User: The target is a phosphopantetheine-binding protein from Nocardia: MTSSIEEQIGRIIAGLAPKADISIEPNSRLVEDLGFNSLILLELAIALEAEFSLPDLDPSAAAQIVTVADVIELTVGRLPAAESEPV

The starting antibody Fv, numbered sequentially along each chain, is: VH: QVQLKESGPGILQPSQTLSLTCSFSGFSSSSPVSNVSWIRQPSGKGLEWLAHIGANGEGDYNPSLKSRLKISKDTSNNQVFLKITSVDTADTATYYCVQGWFRYWGQGTSVTVSS VL: DIVLTQSPGSLAVSLGQRATISCRASESLDIGRYTLLHWYQQKPGQPPKLLIYRASNRASGIPDRFSGSGSRTDFTLTINPVEADDVATYYCQQNLTLPYTFGAGTKLEIK

Predicted starting complex, target first:
């Protein structure tokens, strides 16, 4: 990974992954390669929302996440932070 | 809407430590003290990114000033802090805090380091 | 560090005409299909205000006479038509790679 955003996402994923010493690459699959389960995927979504100030993630978009590259695309496409909702 | 307000000493002397506070309001926000940066701008000059703090409290720093900078936060009081040690006149600037990946800016606080 | 070079440093444009501001990055700002180059407007005595994010997307409340284009390393902010309210300094900014950096700014005046 070559960008600060990719490094930040990689650190979040590494902190949540069940397996230590995992090389995290853009094509790494969260479930099959990194050992994620549905609880850890939820924790990932919460961590991304907090770290990048993202709006709550749509469950249908989240369901299409397979790889680290998918996480990066989902995150970057929502930056800068979503427009503020009216109070 | 999240609103940001910087506060600082206004004037200080060389060798002192500059302490800046960014206060957030907009109490319905889910994570007001994450993804916050400090930016400075000397009068009539450009913008310089100083530091960033993420949700987990880790700081990233501009390498040109890294040894002098410390960013931290107090989530219970919705505040982010920046300290700059050993200031000199080159640190005279308006200091901004920003959130939302540089989308939301405070009004800025003017800091003068007088010789 | 990614250097952002803006040109021109200043320009004067007649009301109703087109202003074009360039930003060139020392490295590509692309990440996947997105580009992390943003444009800000700063009026005297005010903080910068986000105009364009990810090269070509207008921020909420920004009139469509502001447009952005470009990818990789070459970017353009276009103001057409220029109005009196547009007198300001314009900055490009990247937040792809630490340290995050800004261009030196382009001052727009009405001639």

Reply: All structures and binding outcomes here are computed predictions, with no assay behind them.

User: The first candidate edits the light chain: Y to H at position 53, L to V at 96 and T to V at 97. What happens?

Reply: Light Y53 rests on target P80, while light L96 meets target S3 and pairs backbones with S4; light T97 grazes both serines. The candidate scores far below the start, which remains the parent sequence. No reliable pose emerges to explain why.

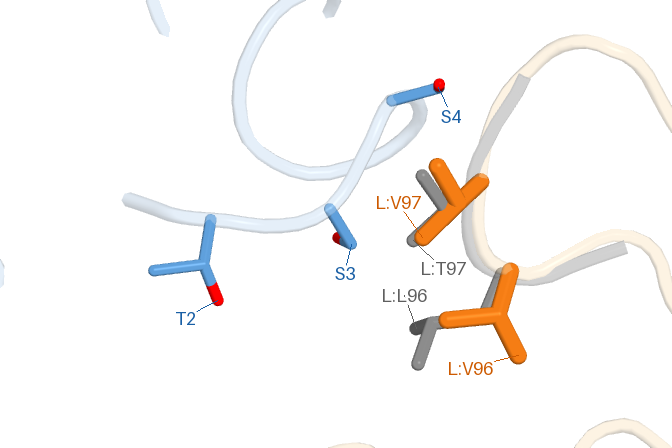
Light L to V at 96 and T to V at 97 near target S3 and S4, with old side chains gray, new ones orange and target residues blue. Each close-up shows one of several predicted models, with close polar atoms joined by dashes; the text follows the consensus of the predictions, so the two can differ.

User: What about heavy V to G at 33 and S to G at 34, with light Y to F at 34?

Reply: Heavy V33 has no lasting contact, heavy S34 hydrogen-bonds to target A50's backbone, and light Y34 covers target E73, V76 and G77. This scores far below the parent sequence. Its placement is uncertain, and no single edit can be blamed.

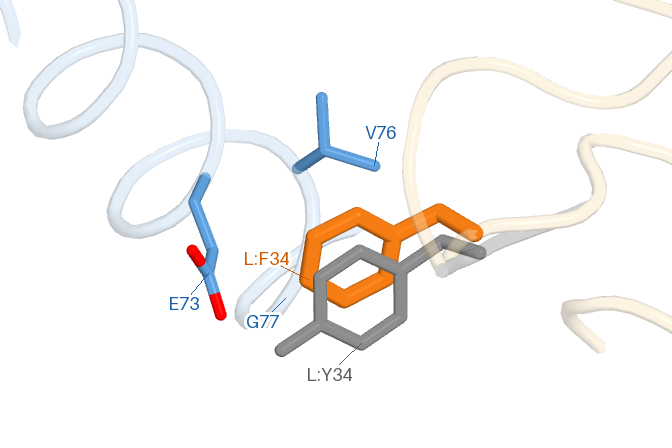
Light Y to F at 34, overlaid on the parent pose beside target E73, V76 and G77.

User: And light R to L at 33, R to M at 54 and S to L at 60?

Reply: Light R33 forms a salt bridge with target E73, light R54 hydrogen-bonds to the target backbone at G77 and L79, and light S60 touches target E83. The result scores far below the parent sequence, without a dependable pose. Losing the arginines' polar bonds may contribute.

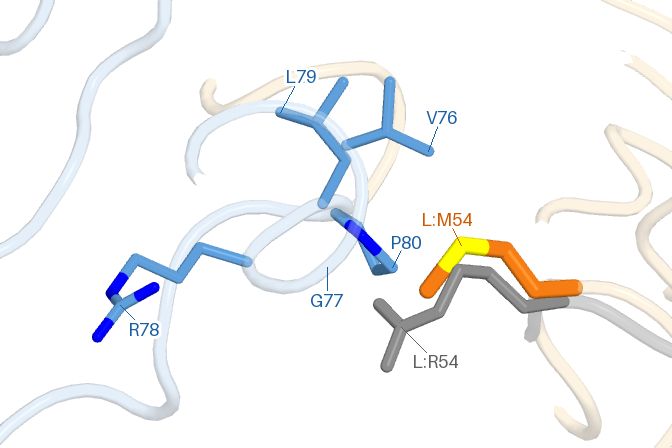
Light R to M at 54, overlaid on the parent pose near target G77 and L79.

User: How about heavy N to G at 35 and R to A at 103, with light Y to F at 34?

Reply: Heavy N35 skims target E51 to S53, heavy R103 pairs with target E83, and light Y34 lies along the target's E73 helix. Again the candidate scores far below the parent sequence. Its pose is unresolved, though alanine could not keep that salt bridge.

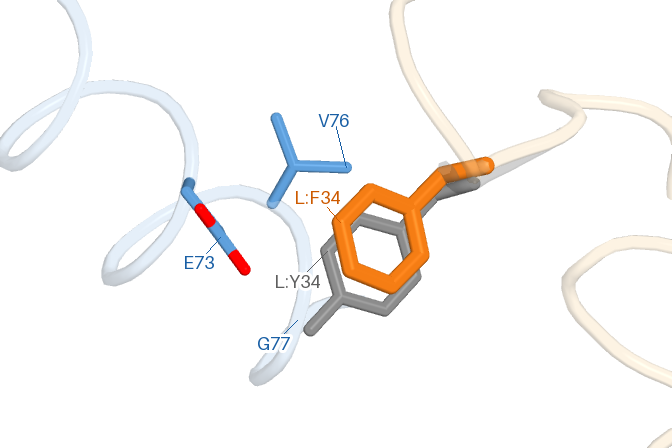
Light Y to F at 34, superimposed on the parent pose by target E73, V76 and G77.

User: Next are heavy P to L at 32 and S to G at 34, with light G to L at 32.

Reply: Of these, only heavy S34 has a steady partner, target A50. This candidate scores above the parent sequence and replaces it. Light L32 now lies against target I72 and E73, and heavy N35 gains a hydrogen bond to target E51, while heavy L32 and G34 touch little. Added helix coverage may help, but no edit is isolated.

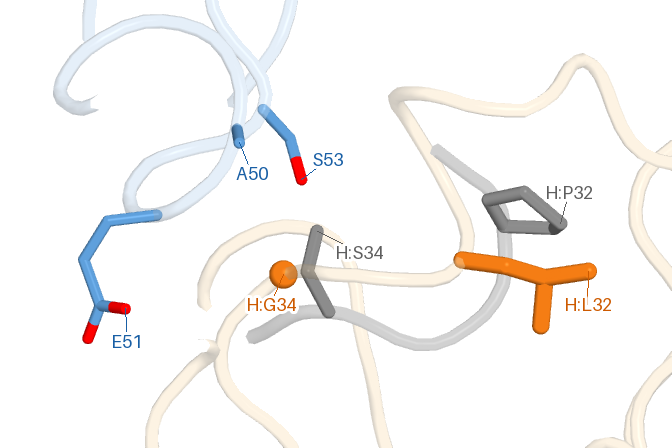
Heavy S to G at 34 and P to L at 32, with target A50, E51 and S53.

User: What does light L to Y at position 32 do alone?

Reply: The leucine sits on target I72 and E73. Tyrosine scores above the parent sequence and is carried forward. It keeps both contacts and reaches target A69, so the larger ring probably covers this helix better.

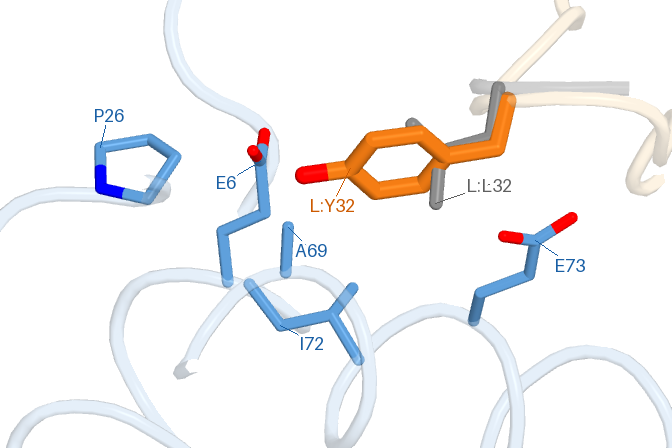
Light L to Y at 32 beside target A69, I72 and E73.

User: And heavy G to K at 34, with light R to N at 54 and T to I at 97?

Reply: Heavy G34 and light T97 only brush the target, whereas light R54 bonds to its backbone and here pairs with target E85. The combination scores far below the parent sequence and cannot be placed reliably. Asparagine may be too short to replace arginine.

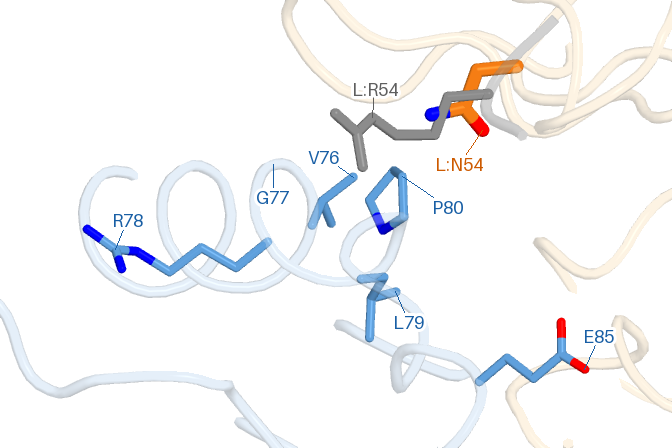
Light R to N at 54 near target G77, L79 and E85.

User: What of heavy H to T at 52 and G to M at 54, with light L to Y at 96?

Reply: Heavy H52 grazes target Q8, heavy G54 grazes target E51, and light L96 holds target S3 and S4. Scoring above the parent sequence, this candidate takes its place. Heavy M54 nestles against target Q8, R11, I12 and E51, while the other two positions keep their contacts. The long, flexible methionine plausibly fills empty space, although the edits share the credit.

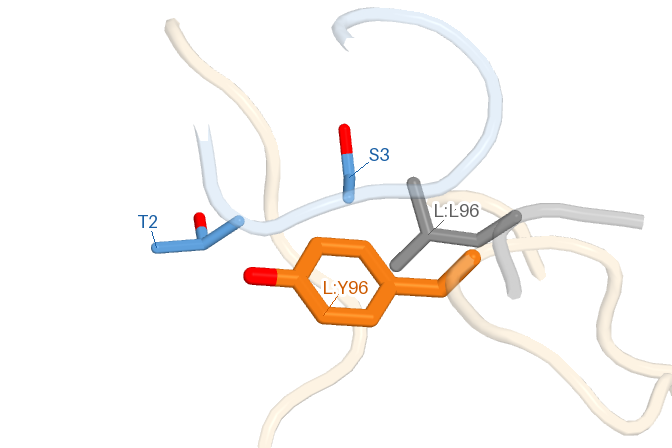
Light L to Y at 96 beside target T2 and S3.

User: Heavy G to L at position 100?

Reply: The glycine lightly touches target F52, S53, P80 and A81. Leucine scores below the parent sequence. It presses on target F52 and S53, but heavy N35 loses its contact with F52, suggesting that the added bulk displaces a useful neighbour.

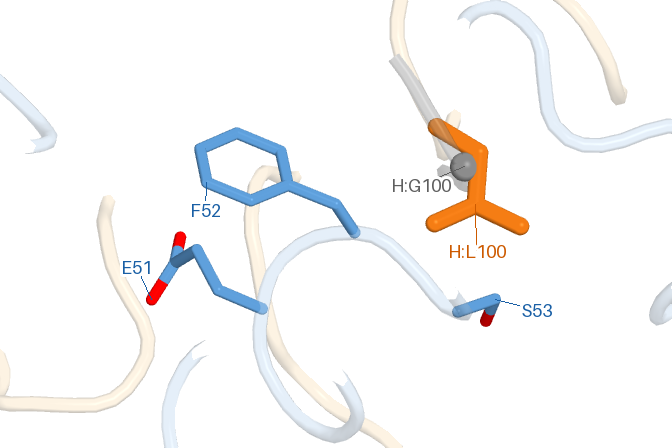
Heavy G to L at 100 near target E51, F52 and S53.

User: How do light S to L at 60, Y to F at 96 and Y to G at 100 fare?

Reply: Light S60 now has no stable partner, while both tyrosines hydrogen-bond to target S4. Together the edits score far below the parent sequence. The pose shifts: light G100 loses contact, light F96 pairs backbones with target I5, and heavy N35 loses bonds to target Q8 and E51. Removing light Y100 may release an anchor.

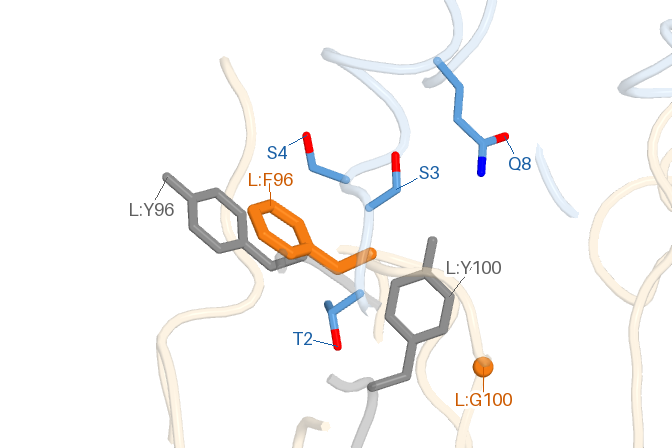
Light Y to F at 96 and Y to G at 100, with target S3, S4 and Q8.

User: And heavy R to T at 103, with light Y to L at 32 and Y to R at 96?

Reply: Heavy R103 leans on target P80, light Y32 on target A69, I72 and E73, and light Y96 on target S3 and S4. This scores far below the parent sequence. Light L32 gives up target A69, undoing an earlier gain, but the other contacts persist, leaving the size of the drop unexplained.

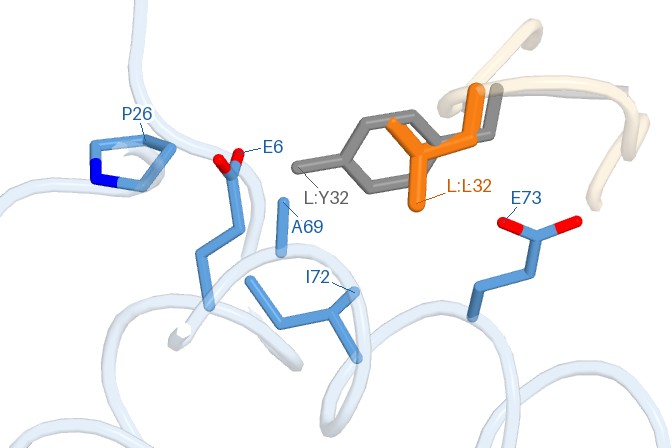
Light Y to L at 32 beside target A69, I72 and E73.

User: Light L to F at position 98?

Reply: The leucine just reaches target S4. Phenylalanine scores about level with the parent sequence and is not kept. It sits more closely on S4, but heavy W101 loses target I5, perhaps offsetting that.

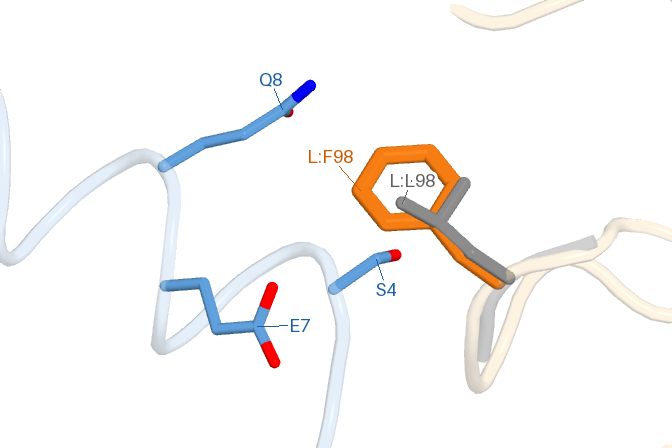
Light L to F at 98 near target S4, E7 and Q8.

User: What about heavy G to A at 34 and D to M at 60, with light R to K at 33?

Reply: Heavy G34 skims target E51; heavy D60 and light R33 form salt bridges with target R11 and E73, respectively. The candidate scores much like the parent sequence, which stays. Both bridges go, possibly balanced by heavy A34 settling against target E51 and heavy M60 against target Q8.

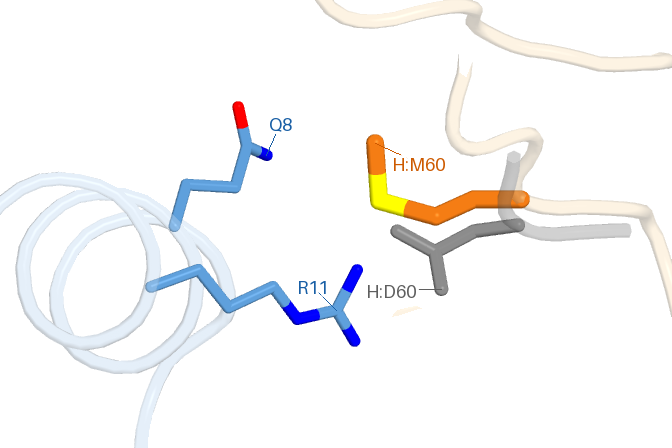
Heavy D to M at 60 beside target Q8 and R11.

User: And heavy M to R at 54, with light I to W at 31 and T to N at 97?

Reply: Heavy M54 occupies the patch around target R11, light I31 touches target E6 and V76, and light T97 brushes target T2 and S4. This set scores far below the parent sequence. With no trustworthy pose, repulsion from target R11 and crowding by tryptophan are only guesses.

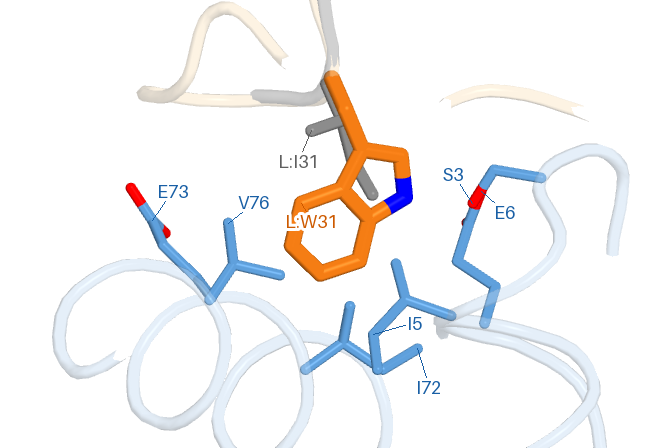
Light I to W at 31, overlaid on the parent pose near target E6, I72 and V76.

User: Heavy A to P at position 55?

Reply: The alanine's backbone hydrogen-bonds to target E51. Proline scores far below the parent sequence. It still touches E51, but the bond disappears, probably because proline lacks an amide hydrogen. Heavy N35 also loses bonds to target Q8 and E51.

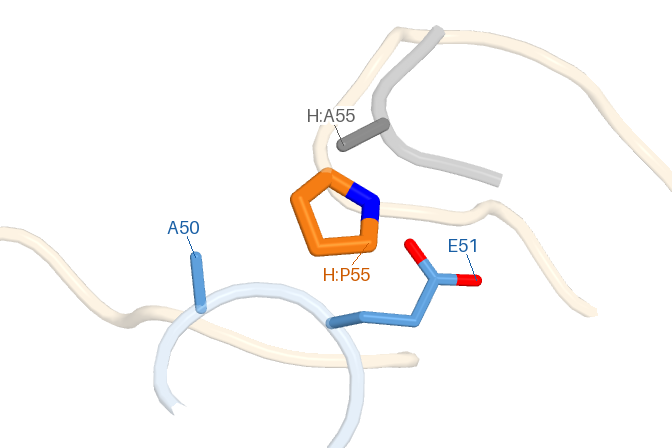
Heavy A to P at 55 beside target A50 and E51.

User: Which sequence is best overall, and what does this target want?

Reply: The best carries heavy L32, G34, T52 and M54 with light Y32 and Y96, and scores far above the start: VH: QVQLKESGPGILQPSQTLSLTCSFSGFSSSSLVGNVSWIRQPSGKGLEWLATIMANGEGDYNPSLKSRLKISKDTSNNQVFLKITSVDTADTATYYCVQGWFRYWGQGTSVTVSS VL: DIVLTQSPGSLAVSLGQRATISCRASESLDIYRYTLLHWYQQKPGQPPKLLIYRASNRASGIPDRFSGSGSRTDFTLTINPVEADDVATYYCQQNYTLPYTFGAGTKLEIK

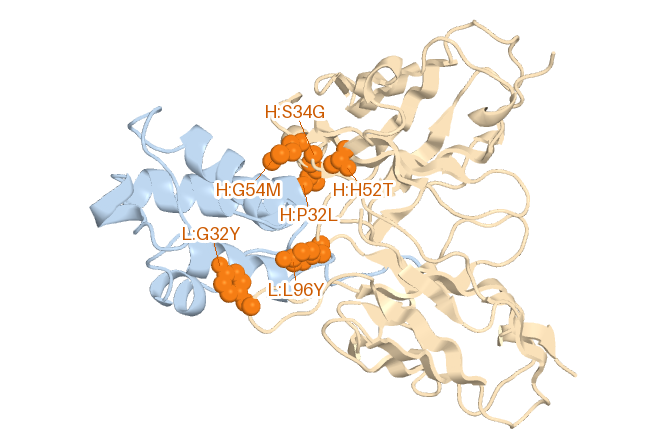
The final complex, target pale blue and binder pale orange, with side chains changed from the start as orange spheres.

The predictions favor tyrosine at light 32 against target A69, I72 and E73, and a backbone at heavy 55 free to bond with target E51. Less certainly, since they come from grouped edits, they favor a flexible nonpolar side chain at heavy 54, arginine at light 54 for the target backbone around G77, and tyrosines at light 34 and 100. In the confidently modelled interface, heavy N35 also bonds to target Q8 and E51, heavy W101 covers hydrophobic target I5, F52 and L79, and light Y96 pairs backbones with target S4. For predicted binding, avoid proline at heavy 55, leucine at heavy 100 and shrinking light Y32.